The target is RNA 2',3'-cyclic phosphodiesterase from an unclassified Candidatus Peregrinibacteria.

Target sequence: MRIFIAVPIPEDIQEYIFQLQKQIPSKGVFPNDHLHLTLQFLGDEIPEDKLADIKVAIKKTFEQSMPDKNLMFQLRTINTFKNRFGQIRVIWIGLKISKLLLDLQKELEKNLELVGFKNEKVFLPHVTLARVKIPRTTQLEEALKKIPVEEKVFEINEIHLIQSLLKPDGAKYKVLEKYMWEEEK

Starting minibinder sequence: MSYEYDEESYIIAAINVAKEEGDIEYLESIFEKVKNLDEFLDKLYRQGNLTEKEYKYYRRKFGLD

Predicted structure:
Amino acid sequence: MRIFIAVPIPEDIQEYIFQLQKQIPSKGVFPNDHLHLTLQFLGDEIPEDKLADIKVAIKKTFEQSMPDKNLMFQLRTINTFKNRFGQIRVIWIGLKISKLLLDLQKELEKNLELVGFKNEKVFLPHVTLARVKIPRTTQLEEALKKIPVEEKVFEINEIHLIQSLLKPDGAKYKVLEKYMWEEEK
Amino acid sequence: MSYEYDEESYIIAAINVAKEEGDIEYLESIFEKVKNLDEFLDKLYRQGNLTEKEYKYYRRKFGLD
Repeated sequence: MRIFIAVPIPEDIQEYIFQLQKQIPSKGVFPNDHLHLTLQFLGDEIPEDKLADIKVAIKKTFEQSMPDKNLMFQLRTINTFKNRFGQIRVIWIGLKISKLLLDLQKELEKNLELVGFKNEKVFLPHVTLARVKIPRTTQLEEALKKIPVEEKVFEINEIHLIQSLLKPDGAKYKVLEKYMWEEEK
Repeated sequence: MSYEYDEESYIIAAINVAKEEGDIEYLESIFEKVKNLDEFLDKLYRQGNLTEKEYKYYRRKFGLD
């Protein structure tokens, strides 16, 4: 199973981000329609019998962190990831860093490592907007700088354990479990 | 690692965010995860992503002198 842990994006914020995606030049640009903030990617080929250990680690994280308030987020600017040739490959929107979010992710990472899932990836709070599959991206880079982003603020009180299903027409997503501060703890 | 983008581009983006926010603990957590930190710090300094003071500080902090 291809599995990751993510923060869901509220519906009104998703609609705003969908409007931002429409402002991106479309040639060779493939927008994501499943918007999320990944906390940790667990792997491409996770055995199903490991799910119980993963769920225990997530629940332990909430017990230890005991968040006394919702996670607060604020949209930042549109940014990119590039290949070694300086060509844009991913378009993303940044999120304001909060200590509560960083502490939650660090505790999650620690508890998952204890059950055999070491995370070697640097955590960068962001939402992927699109993937890019063209070689010449100079005009795309100039266009992205002109897209204004309203720094909308939103609150989240849940995280999801998600399976990614790679299909011929793109990735599909299945929520395996939801963890909420007030009901799913 | 993703072959569509360079992992270095991702790590540099995280460093830029940490510096923009003034979050020293987050910045140090990034360096803790970088493989071949010795070579990476040299590259950041040469490219102008670190000042000389930052470069010397992180080399000493991570025992790379």

Nothing here was measured in a lab: every structure and every outcome is a computed prediction.

Round 1 changes the binder's S to E at position 9 and Y to W at position 10. Compared with the parent, the best design so far, it shows a predicted loss of affinity. Y10 lies against target F81, K121, V122 and L124 and hydrogen-bonds to the backbones of V122 and L124. W10 reaches target H126 but loses the L124 bond, while E9 loses serine's bond to the target's K82 backbone. Either loss could matter.

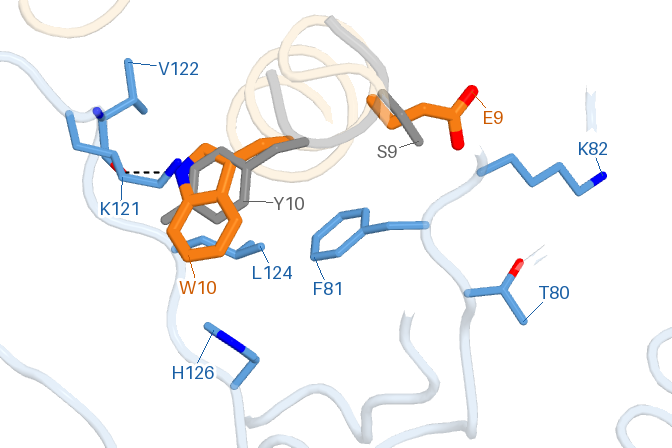
Positions 9 (S to E) and 10 (Y to W) near target F81, K82, V122 and L124, with old side chains gray, new ones orange and target residues blue. In every panel, a dashed line is a polar contact in that particular model; the text counts only contacts that most of the models share.

Round 2 substitutes E to K at position 21 and Y to M at position 26. Carrying these, the binder is predicted to bind less well. Y26, in the second helix, rests on target L102 and F123 and hydrogen-bonds to the F123 backbone. Methionine has neither ring nor hydroxyl and meets only target P125. K21 also brings a positive charge close to target R76, so both substitutions are suspects.

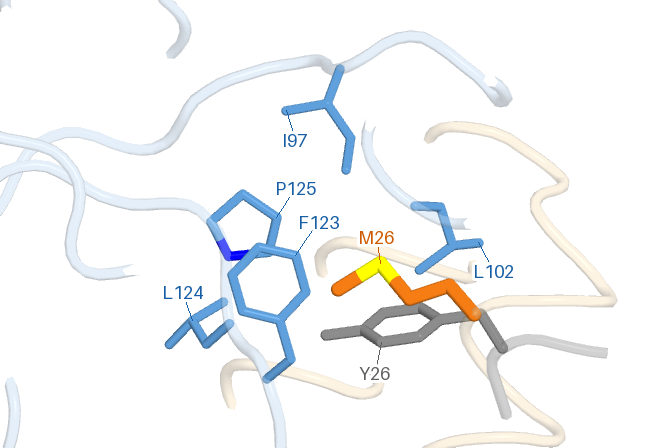
Y to M at position 26, near target L102, F123 and P125.

Round 3 tries E to Y at position 21 and K to R at position 33. The predicted call is weaker binding. Y21 gains contact with target R76 and K96. R33 keeps lysine's salt bridge to target E109 but no longer nestles against K121 and V122. The binder also loses the bridge from K35 to target E120 and the bond from S9 to target K82, suggesting that even a charge-preserving swap may disturb other contacts.

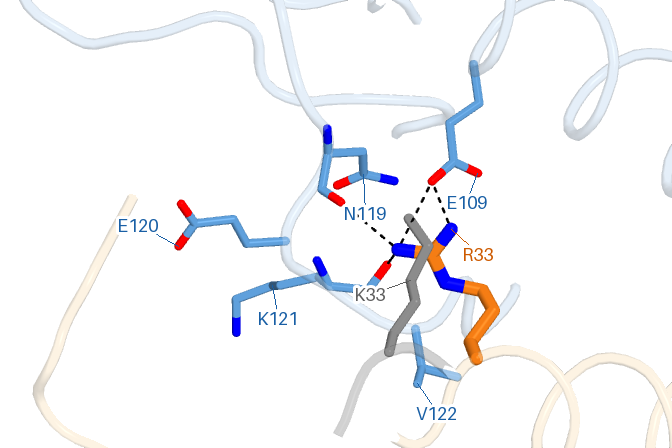
K to R at position 33, near target E109, N119, K121 and V122.

Round 4 makes D to W at position 6 and I to Y at position 11. The result is a large predicted setback. D6, in the opening loop, forms a backbone-to-backbone hydrogen bond with target K82. W6 loses it and settles on target F81, R89 and V90, while binder Y5 loses its hold on F81, V90 and K121. Tryptophan appears to displace its neighbor, though Y11, now against target V122, may contribute.

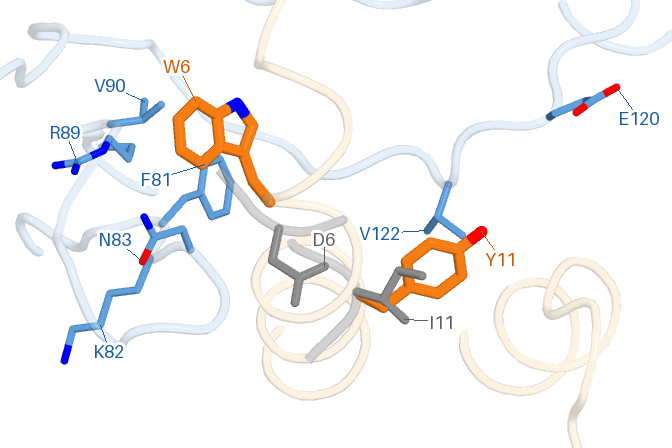
D to W at position 6 and I to Y at position 11, near target F81, K82, V90 and V122.

Round 5 introduces E to Y at position 4 and I to L at position 30. This binder underperforms the parent in predicted binding. It is modelled in a different pose, with Y4 on target W92 and L30 away from target V122, where I30 sat. With the whole binder moved, these contacts cannot tell us which substitution is responsible.

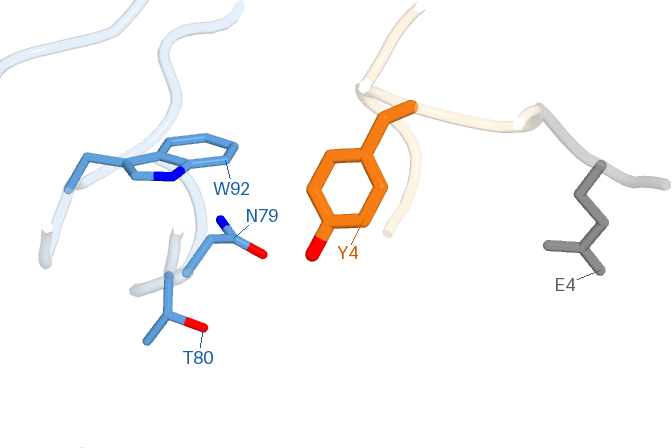
E to Y at position 4, near target N79, T80 and W92, with the old binder laid onto the new pose.

Round 6 changes S to G at position 9 and E to G at position 21. Relative to the parent, predicted affinity falls. The pose again shifts, and the bond from position 9 to target K82 disappears. Glycine tends to loosen helices, so two in the first helix may undermine the surface it presents.

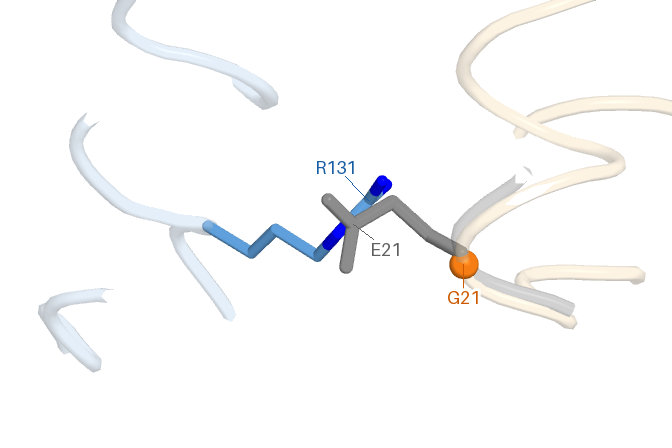
E to G at position 21, near target R131, with the old binder laid onto the new pose.

Round 7 substitutes E to D at position 4 and D to S at position 23. With these, the binder is improved in predicted binding and becomes the parent. The contacts explain little. Position 4 only grazes target N83 and R89 before and after, and S23 gives up aspartate's faint contact with target I97 and L102. Elsewhere, binder M1 picks up target F41.

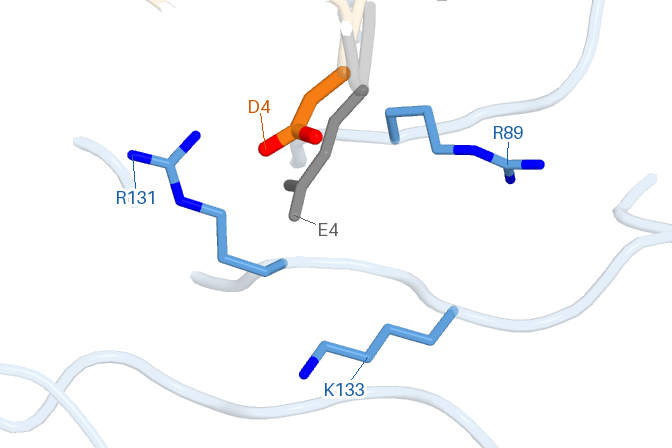
E to D at position 4, near target R89, R131 and K133.

Round 8 tries Y to L at both positions 5 and 10. Binding is predicted to weaken. L5 still covers target F81 and V90 but cannot hydrogen-bond to K121. L10 retains only target F81, losing both backbone bonds and the contacts with K121, V122 and L124. Hydrophobicity alone seems a poor replacement for tyrosine's reach and hydroxyl in at least one of these places.

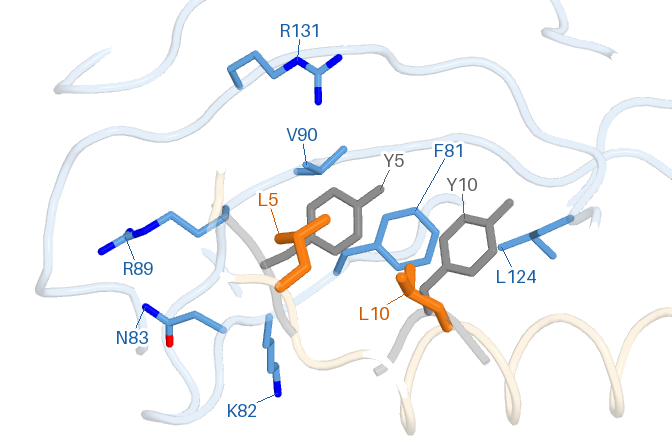
Y to L at positions 5 and 10, near target F81, V90 and L124.

Round 9 makes D to Q at position 4 and E to D at position 21. The change is predicted to be about neutral, and the parent stays. In this parent, E21 forms a salt bridge with target R76 and leans on K96, and the shorter D21 does both. Position 4 remains peripheral. The M1 contact with target F41 vanishes, so it is probably dispensable.

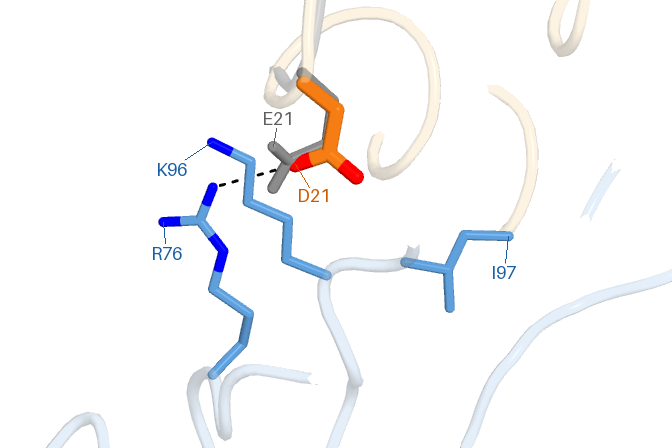
E to D at position 21, near target R76, K96 and I97.

Round 10 introduces S to D at position 9 and E to N at position 21. This binder roughly matches the parent in predicted binding and is not kept. D9 preserves the hydrogen bond to the target's K82 backbone. N21 trades the R76 salt bridge for a bond to the target's I97 backbone. Binder Y10 loses its bond to target L124, so that bond alone may not be decisive.

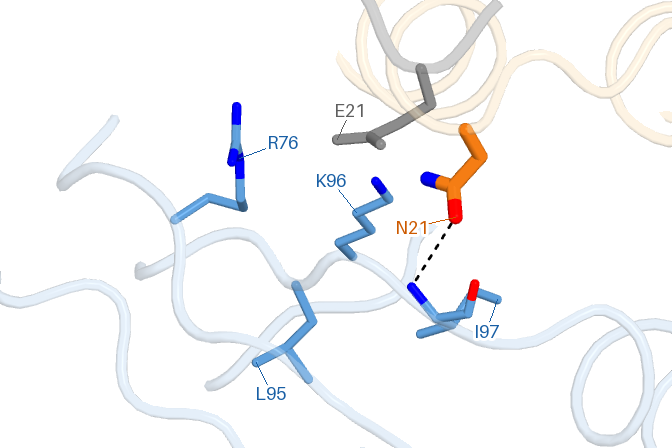
E to N at position 21, near target R76, K96 and I97.

Round 11 changes I to L at position 11 and E to Q at position 25. Compared with the parent, the binder shows a predicted gain in affinity, and both substitutions are carried forward. L11 rests on target V122, which isoleucine only brushed. E25 had salt bridges to target K99 and K106 but sat near the negative D103. Neutral Q25 hydrogen-bonds to D103 and lies against target L102. Better packing, relief of repulsion or both could explain the gain.

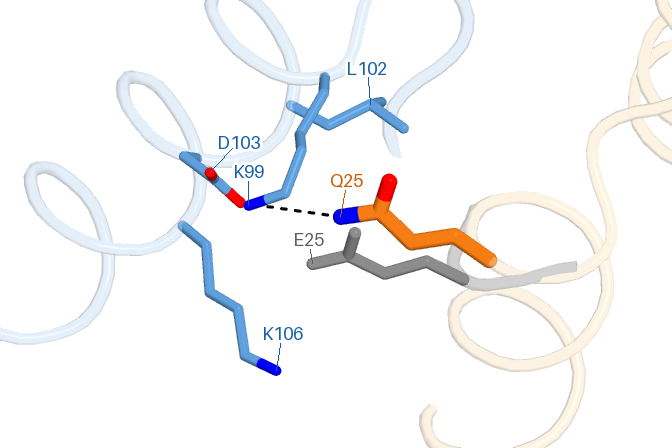
E to Q at position 25, near target K99, L102, D103 and K106.

Round 12 substitutes S to E at position 9 and Y to W at position 10 in the new parent. Carrying these, the binder is impaired in predicted binding. This time E9 keeps the bond to target K82, yet W10 again loses tyrosine's contact with the V122 side chain region and its bond to L124 of the target. That shifts suspicion toward tryptophan, although binder Y3 also loses target V90 and R131.

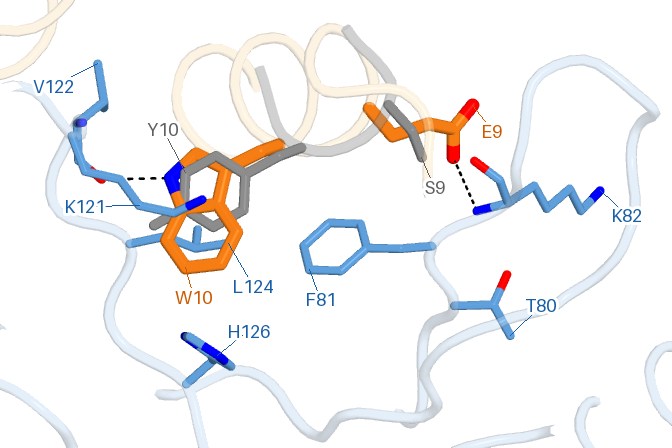
S to E at position 9 and Y to W at position 10, near target F81, K82, V122 and L124.

Round 13 tries M to Q at position 1 and Y to W at position 10. The prediction is weakened binding. M1 hardly meets the target, and Q1 makes no lasting contact. W10 repeats its exchange, gaining target H126 while losing the packing on V122 and the L124 bond. Binder A14 also comes off L124, as if the larger ring unsettles the helix.

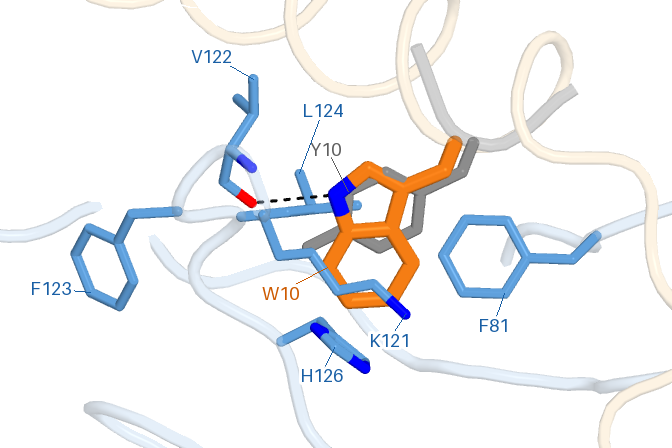
Y to W at position 10, near target F81, V122, L124 and H126.

Round 14 makes M to Q at position 1 and I to K at position 24. In sum, the predicted change is about neutral, and the parent stays. Neither new residue holds on to the target. Since Q1 is tolerated here, W10 is the likelier cause of the loss in round 13.

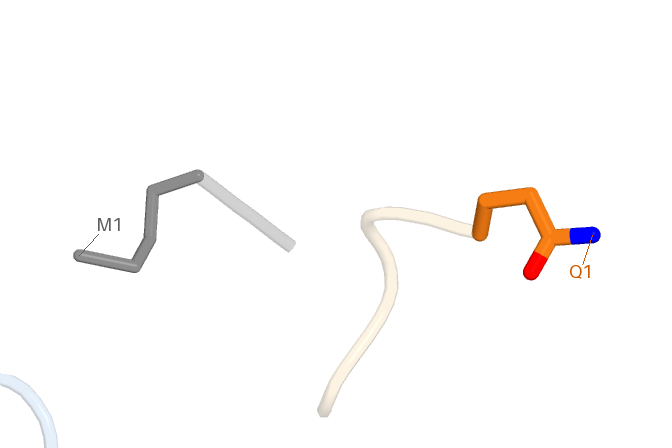
M to Q at position 1, with the old binder laid onto the new pose and no target residue close enough to draw.

Round 15 introduces Y to W at position 10 and E to L at position 21. This binder falls short of the parent in predicted binding. L21 reaches target I97 and L102 but gives up the R76 salt bridge and the I97 backbone bond that E21 makes in this parent. W10 behaves as before. It has now accompanied a loss with three different partners, pointing to a site that fits tyrosine better.

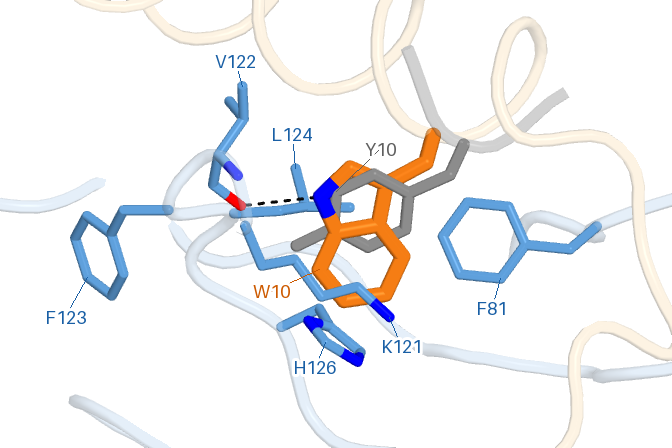
Y to W at position 10, near target F81, K121, V122 and L124.

The best design comes from round 11 and is predicted to bind better than the start, with a confidently modelled interface. It carries E to D at position 4, I to L at position 11, D to S at position 23 and E to Q at position 25.

Final sequence: MSYDYDEESYLIAAINVAKEEGSIQYLESIFEKVKNLDEFLDKLYRQGNLTEKEYKYYRRKFGLD

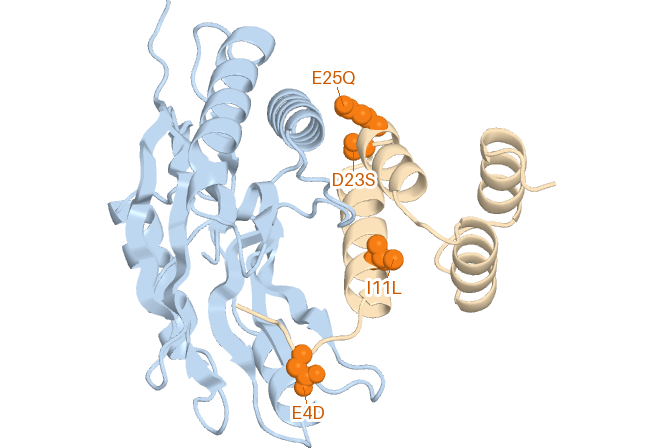
The final complex, with the target pale blue, the binder pale orange and side chains that differ from the start as orange spheres.

The predictions favor a binder that covers the target's hydrophobic F81, V90, I97, L102, V122 and L124 while hydrogen-bonding to exposed backbone. Binder tyrosines combine these jobs: Y10 bonds to target V122 and L124, Y26 to F123, and Y5 to K121. Aliphatic L11, V17 and I30 fill in around them, while small polar residues at binder positions 6 and 9 engage the target's K82 backbone.

At the edges, the favored design pairs K33 and K35 with target E109 and E120, and places neutral Q25 beside target D103. Position 21 accepts E, D or N near target R76, and positions 1 and 24 appear permissive. The clearest thing to avoid is tryptophan at position 10. On evidence from paired substitutions, the predictions also discourage bulk at position 6, glycines in the first helix, a positive charge facing target R76, and replacing the interface tyrosines with nonaromatic side chains.